# Side-chain swaps in a minibinder against a Halorussus KaiC-like protein

The target was the KaiC-like domain-containing protein from Halorussus.

Target sequence: MPETTDGPAFSLDPGEQALVSVPSMGSPLNALPDDAFENLLVVSATAAPGKVESLVERRGGDPQKVGVVPVTGSPTEYDGPLWTTDPVDPSDLTGISIRLSKAMEYVMRGGWVVVDNVNVLLMYGREEQVFRLFDSMVSNVRRKEACGAYCTVREAVTDETFGRFRDVCDRSISVE

Starting binder sequence: GPNLTPEQEAVFAALPDLYRRLKDQLTDDDFFRLINLIAEYGVDAFVPADLEEFARRAIAAKQ

Predicted structure:
């Protein structure tokens, strides 16, 4: 019964896309409302699937309802209950788009897609190409009428870059 | 997790090969447009040959 988490959670309507400024410490998954965990896809640049599973379980979620696209140059083996795509190197922007396109078959109307760290993509790709990937992701998640949360550490991007990415989203949200 | 049909798997599996073979001629923007079309019409609207045709037309349009 007392599984209500502390801390503020934000909410999105189906099809809403948000650029979310998150603290540099902790997981952005902690900011999600409880119902996001009923159908959640995480494009995870900062946590291996096993860590994502642990975070889901701490929130009282069912790992079988969560999928992960692992974005990493140093993949680890995972044999747990999360659905995962094959991992993809953070510099492989077209590979990320392919993984996400396939993984979107998992996401229903009102489901959630979380990109846990847009800054990682900007570290490995040219900003123009990363922006085009971002625009494509936002468009595709919106088309599914899914909720999209695209997380960034505000201090890690310039005002110009932040504004550019915000402009393709419907909202800008700051957590903490 | 999702249970994709063999036909759906074939479409998604064809994308990396298409990109690898045509990356010198096909821009990343054209590739993202292909991904966007799959999202718009649904994967069931495509077979691997449709992806090839899109890529050939995109390449030809730049000549």
């Amino acid at each position: 019964m007392p599984e209500t988490t502390d801390g503020p959670a934000f909410s999105l309507d189906p099809g809403e896309q948000a650029l979310v400024s998150v603290p540099s410490m902790g997981s952005p998954l902690n900011a999600l409302p409880d119902d996001a965990f009923e159908n959640l896809l995480v494009v995870s640049a900062t946590a291996a699937p096993g860590k994502v599973e642990s975070l889901v379980e701490r929130r009282g979620g069912d790992p079988q309802k969560v999928g992960v696209v692992p974005v990493t140059g140093s993949p680890t083996e995972y044999d747990g209950p999360l659905w995962t795509t094959d991992p993809v190197d953070p510099s492989d922007l077209t590979g990320i788009s392919i993984r996400l396109s396939k993984a979107m078959e998992y996401v229903m109307r009102g489901g959630w897609v979380v990109v846990d760290n847009v800054n990682v993509l900007l570290m490995y790709g040219r900003e123009e190409q990363v922006f085009r990937l971002f625009d494509s992701m936002v468009s595709n998640v919106r088309r599914k009428e899914a909720c999209g949360a695209y997380c960034t550490v505000r201090e890690a991007v310039t005002d110009e870059t932040f504004g550019r990415f915000r402009d393709v989203c419907d909202r800008s949200i700051s957590v903490e | 997790g999702p249970n994709l049909t063999p036909e759906q798997e074939a479409v998604f599996a064809a994308l990396p090969d298409l990109y690898r073979r045509l990356k010198d001629q096909l821009t990343d923007d054209d590739f993202f447009r292909l991904i966007n079309l799959i999202a718009e019409y649904g994967v069931d609207a495509f077979v691997p040959a449709d992806l090839e045709e899109f890529a050939r037309r995109a390449i030809a349009a730049k000549q």

All structures and binding outcomes described here were computed, not measured.

## 1. Mutant Q8N

Q8N, in the binder's first helix, ranked far better than the starting design. Q8 had only grazed target E105, and the shorter asparagine made no stable target contact. Elsewhere, binder Y19 gained a hydrogen bond to target D92 and packing against D92 and I98, while binder F31 left target I98 and binder F32 left target T94. The benefit may therefore have been indirect, through a better-seated Y19. This mutant became the running best.

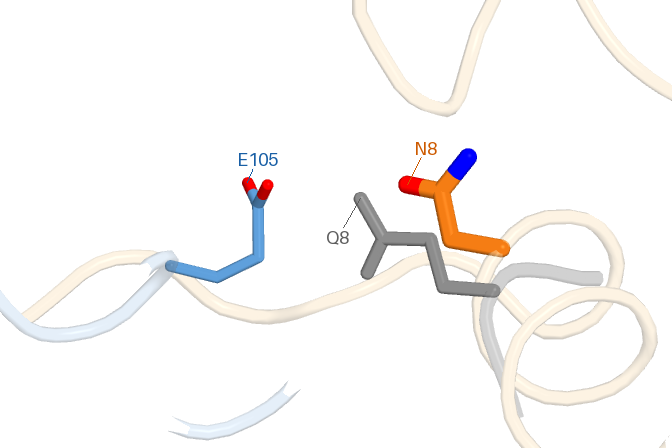
Q8N near target E105, with the old side chain in gray, the new one in orange and the target in blue. In every panel, a dashed line is a polar contact in that particular model; some don't hold up in repeat predictions, and the text doesn't count them.

## 2. Mutant P16Y

Swapping in P16Y, further along helix 1, left the ranking about level with the running best. Tyrosine kept proline's contact with target I98 and also reached R99. However, binder F32 lost target L93 and binder E40 lost target R143, so gains and losses may have cancelled. The swap was not kept.

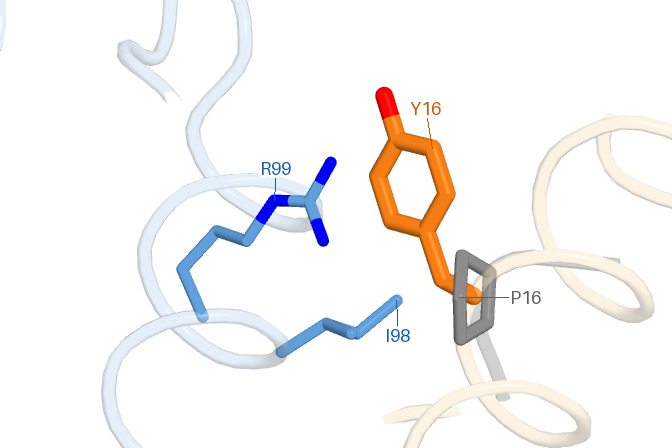
P16Y with target I98 and R99.

## 3. Mutant F12W

F12W, also in helix 1, was predicted to destabilize the complex severely. Phenylalanine had rested against target S101, K102 and E105, whereas tryptophan missed E105. Binder Y19 also lost its hold on target D92 and I98, suggesting that the larger ring shifted how the helix sat. F12 stayed.

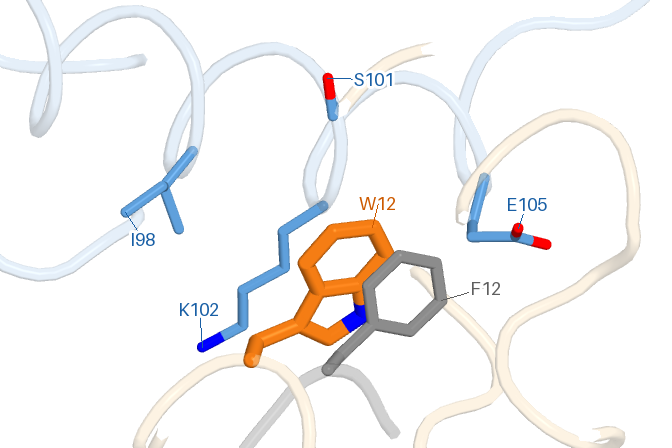
F12W among target I98, S101, K102 and E105.

## 4. Mutant P16E

The helix 1 swap P16E was expected to enhance affinity. Glutamate only brushed target I98, where proline had packed, so the contacts did not explain the gain. Removing a proline can favor a helix, but tyrosine had done that without benefit. Perhaps the negative charge suited nearby target R99, although no salt bridge appeared. Q8N/P16E became the running best.

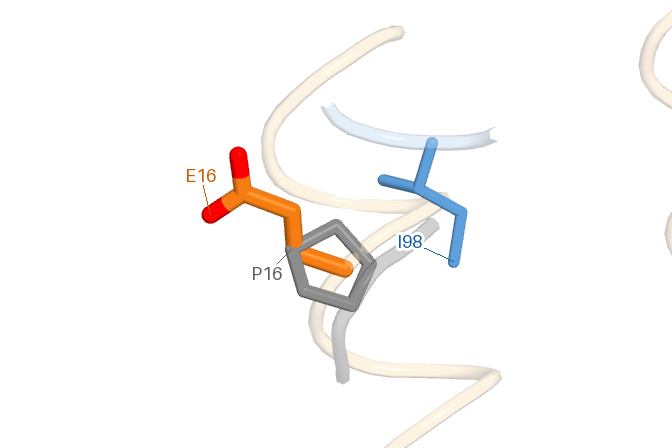
P16E beside target I98.

## 5. Mutant P2F

With P2F, in the binder's N-terminal loop, the design ranked far worse. Proline had lain against target W83 and Y106, and phenylalanine retained only Y106. Binder D28, I35 and E40 also lost contacts with target Q129, S101 and R143, respectively. The bulky ring may have disturbed the fit well beyond its own site, and it was dropped.

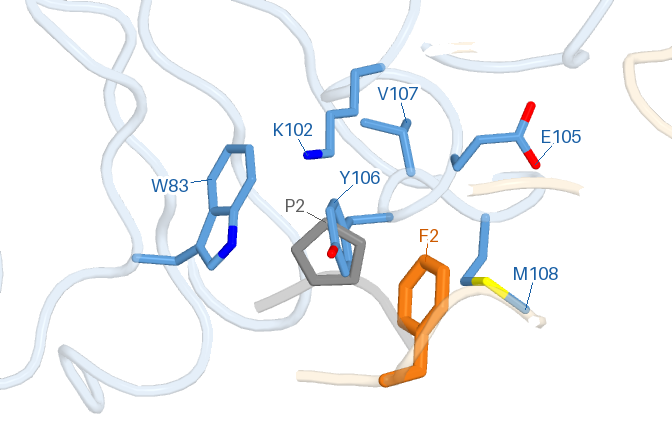
P2F and its target surroundings, including W83, K102, E105 and Y106.

## 6. Mutant N36Y

N36Y, in the binder's second helix, was predicted to impair binding greatly. Asparagine had hydrogen-bonded to target S136 and N140, while tyrosine gave up those bonds and leaned on target R143. Binder E40 gained a salt bridge to R143, but that apparently could not make up for placing a large ring at a site suited to a small polar group. N36 was retained.

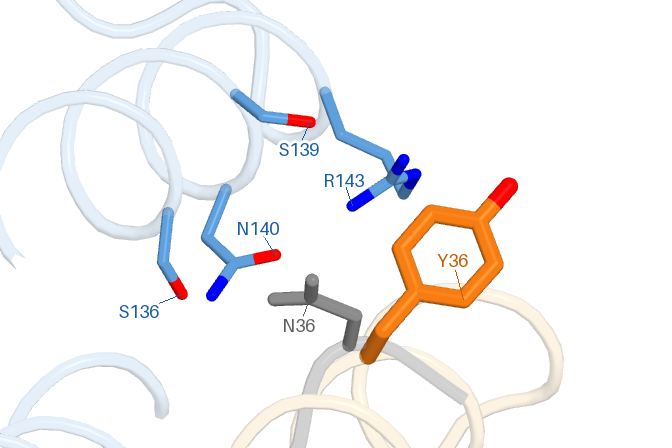
N36Y with target S136, S139, N140 and R143.

## 7. Mutant N36D

At the same position, N36D left predicted binding essentially unchanged. Aspartate, close to asparagine in size and shape, preserved the hydrogen bonds to target S136 and N140 and added a salt bridge to R132. That addition may have been offset by binder D28 losing target Q129 and binder E40 losing target R143. The running best remained Q8N/P16E.

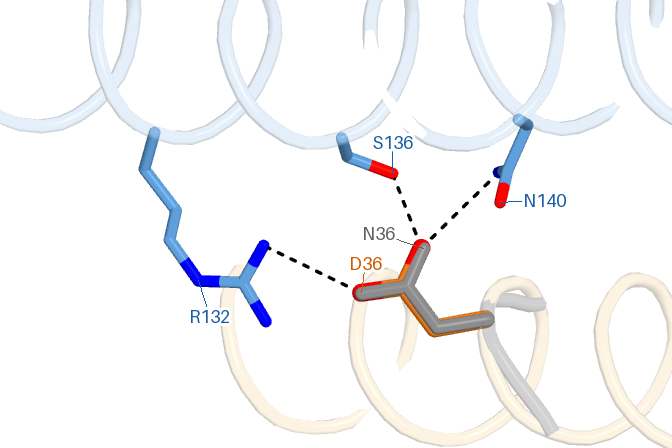
N36D with target R132, S136 and N140.

## 8. Mutant P2D

P2D, back in the N-terminal loop, ranked about the same as the running best. Aspartate lost target W83 and made only glancing contact with Y106. Proline's packing there thus seemed dispensable, which pointed to phenylalanine's bulk as the likelier problem in P2F. The swap was not carried forward.

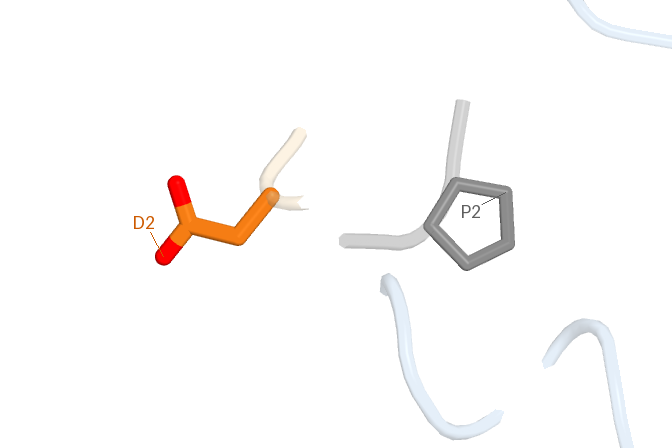
P2D, with the old binder overlaid on the new pose and no target residue near enough to draw.

## 9. Mutant N36L

The helix 2 swap N36L was expected to reduce affinity sharply. Leucine's side chain cannot hydrogen-bond, and it replaced the bonds to target S136 and N140 with faint contacts to N140 and R143. Binder F32 also lost target L93, and binder A39 lost target N140. Since leucine is only modestly larger than asparagine, polarity probably mattered here as well as size. Leucine was discarded.

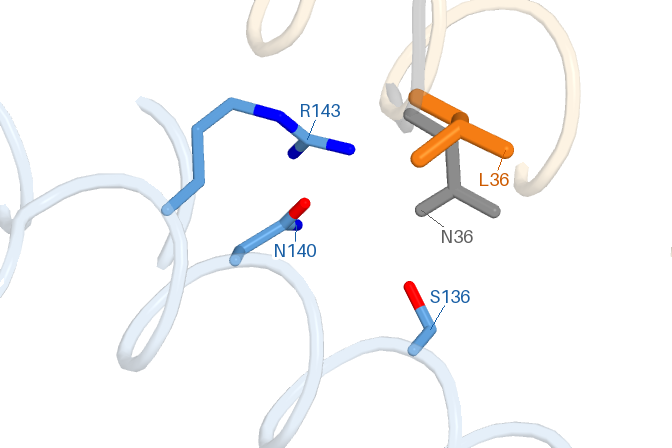
N36L beside target S136, N140 and R143.

## 10. Mutant V43H

V43H, in the loop after helix 2, ranked far worse. Valine had hardly reached target E105, whereas histidine both pressed against it and formed a hydrogen bond. Binder L4 gained target Y106, while binder I35 lost target S101. These contacts did not readily explain so large a drop, a reminder that an added hydrogen bond need not help. V43 stayed.

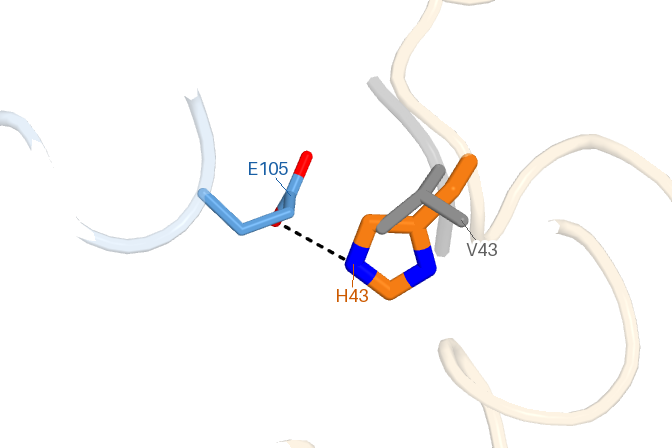
V43H next to target E105.

## 11. Mutant A39L

A39L, in helix 2, was predicted to destabilize the complex. Leucine kept alanine's contact with target N140 and extended to target S101, which binder I35 then no longer touched. The larger side chain may simply have crowded its neighbor one helical turn away. Alanine was kept.

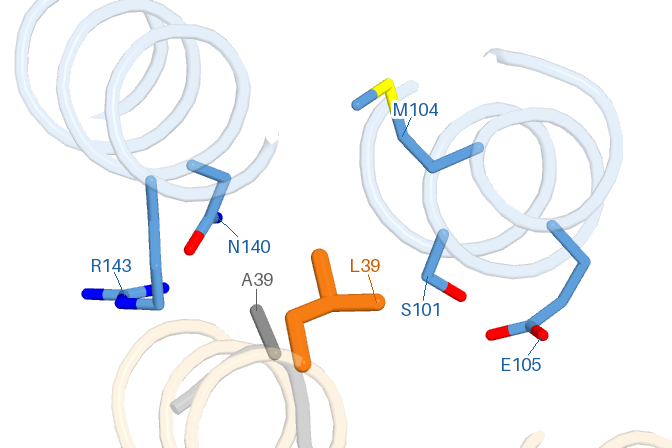
A39L among target S101, M104, E105, N140 and R143.

## 12. Mutant I35K

Introducing I35K into helix 2 was predicted to impair binding severely. Isoleucine had nestled against target S97, I98 and S101. Lysine instead hydrogen-bonded to target S97 and S136, and the losses elsewhere included the bond from binder N36 to target N140. A flexible, charged chain was probably a poor substitute for compact hydrophobic packing, and the swap was set aside.

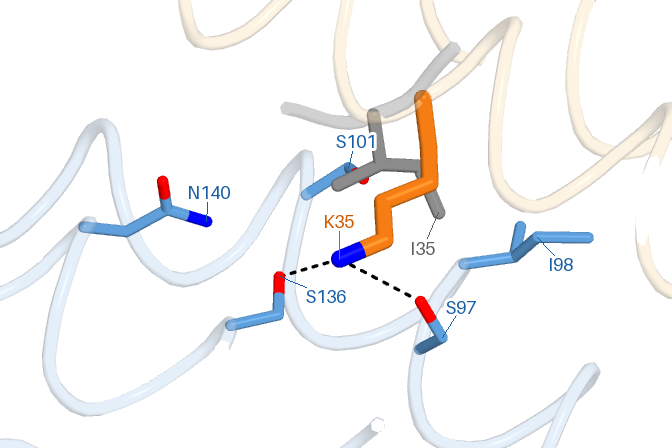
I35K with target S97, I98, S101, S136 and N140.

## 13. Mutant D29A

D29A, near the start of helix 2, ranked worse. Aspartate had formed a salt bridge with target R132, and alanine had no lasting target contact. Other contacts reshuffled, with neighboring binder D28 losing its hydrogen bond to target Q129. The missing charge pair was the simplest likely cause, and D29 remained.

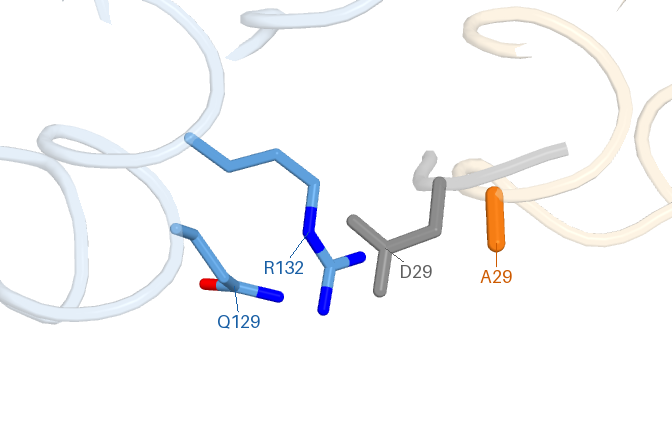
D29A near target Q129 and R132.

## 14. Mutant F31Q

For F31Q, in helix 2, the expected result was a large reduction in affinity. Glutamine still lay against target T94, as phenylalanine had, although binder I35 lost target S101. The ring may have supplied hydrophobic surface, or support for the binder's own fold, that a polar amide could not. The swap was not adopted.

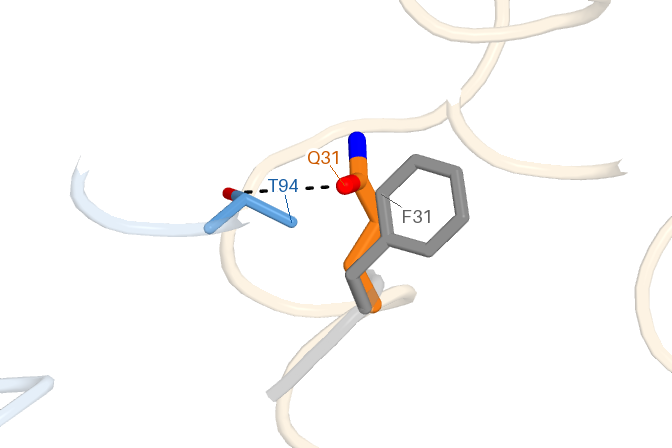
F31Q beside target T94.

## 15. Mutant I35N

I35N, a turn further along helix 2, was predicted to destabilize the complex strongly. Asparagine hydrogen-bonded to target S97 but lost isoleucine's packing against S97, I98 and S101. Because this neutral residue fared poorly just as lysine had, the shared problem was probably lost hydrophobic packing more than charge. I35 stayed.

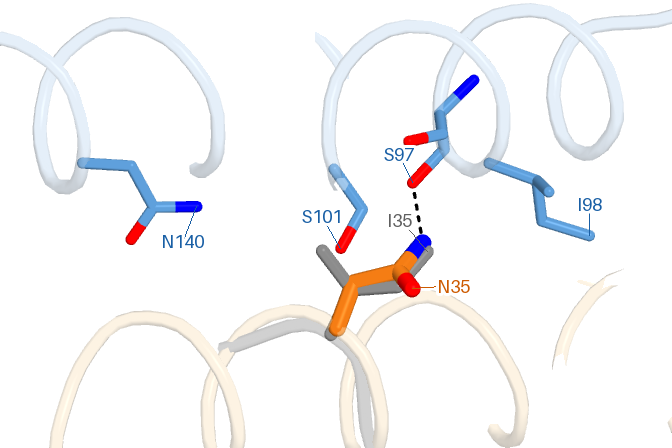
I35N with target S97, I98, S101 and N140.

## 16. Mutant F31N

The helix 2 mutant F31N ranked far worse than the running best. Contact with target T94 persisted, so the contacts alone did not account for the result. Taken with F31Q, it suggested a need for a large nonpolar side chain, which neither amide could meet. Phenylalanine was retained.

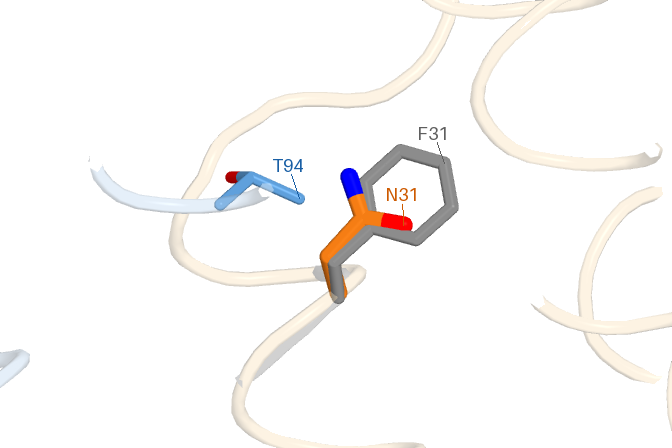
F31N next to target T94.

## 17. Mutant N36S

N36S, in helix 2, was expected to leave affinity about where it was. Serine kept the hydrogen bond to target N140 but lost the one to S136. Across the variants here, a small polar side chain bonding to N140 appeared sufficient: asparagine, aspartate and serine provided that, while tyrosine and leucine did not. The running best was unchanged.

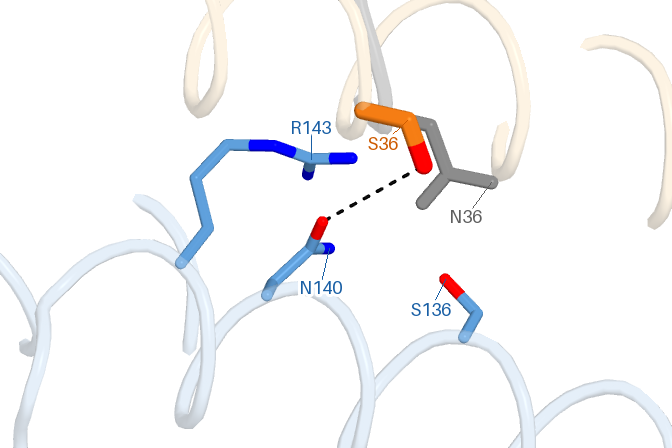
N36S with target S136, N140 and R143.

## What this target wants from a binder

The best design overall was Q8N/P16E, which ranked far better than the start and had a confidently predicted interface.

Final binder sequence: GPNLTPENEAVFAALEDLYRRLKDQLTDDDFFRLINLIAEYGVDAFVPADLEEFARRAIAAKQ

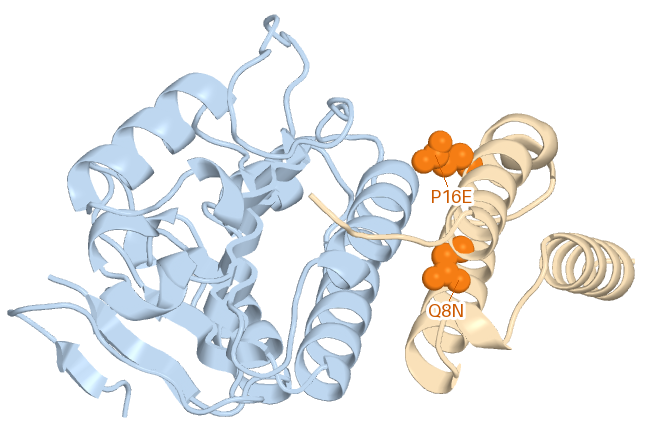
The whole final complex, with the target in pale blue, the binder in pale orange and the Q8N/P16E side chains as orange spheres.

The predictions favored hydrophobic side chains along the target's helical surface from T94 to E105. Binder F12 met target S101, K102 and E105, binder F31 met target T94, and binder I35 covered target S97, I98 and S101. Binder L4, L15, Y19 and F32 added packing, although no swap tested them.

Around that patch, the models favored an acid at binder position 29 facing target R132, and a small polar residue at binder position 36 bonding to target N140. They also paired binder E9 with target K102 and binder Y19 with target D92. The gains came from asparagine at binder position 8 and glutamate at 16, both with little direct target contact.

The predictions argued against polar replacements at binder positions 31 and 35, bulky or nonpolar ones at 36, removing the charge at 29, and the larger side chains tried at 2, 12, 39 and 43. Overall, they favored preserving the central packing and tuning its edges.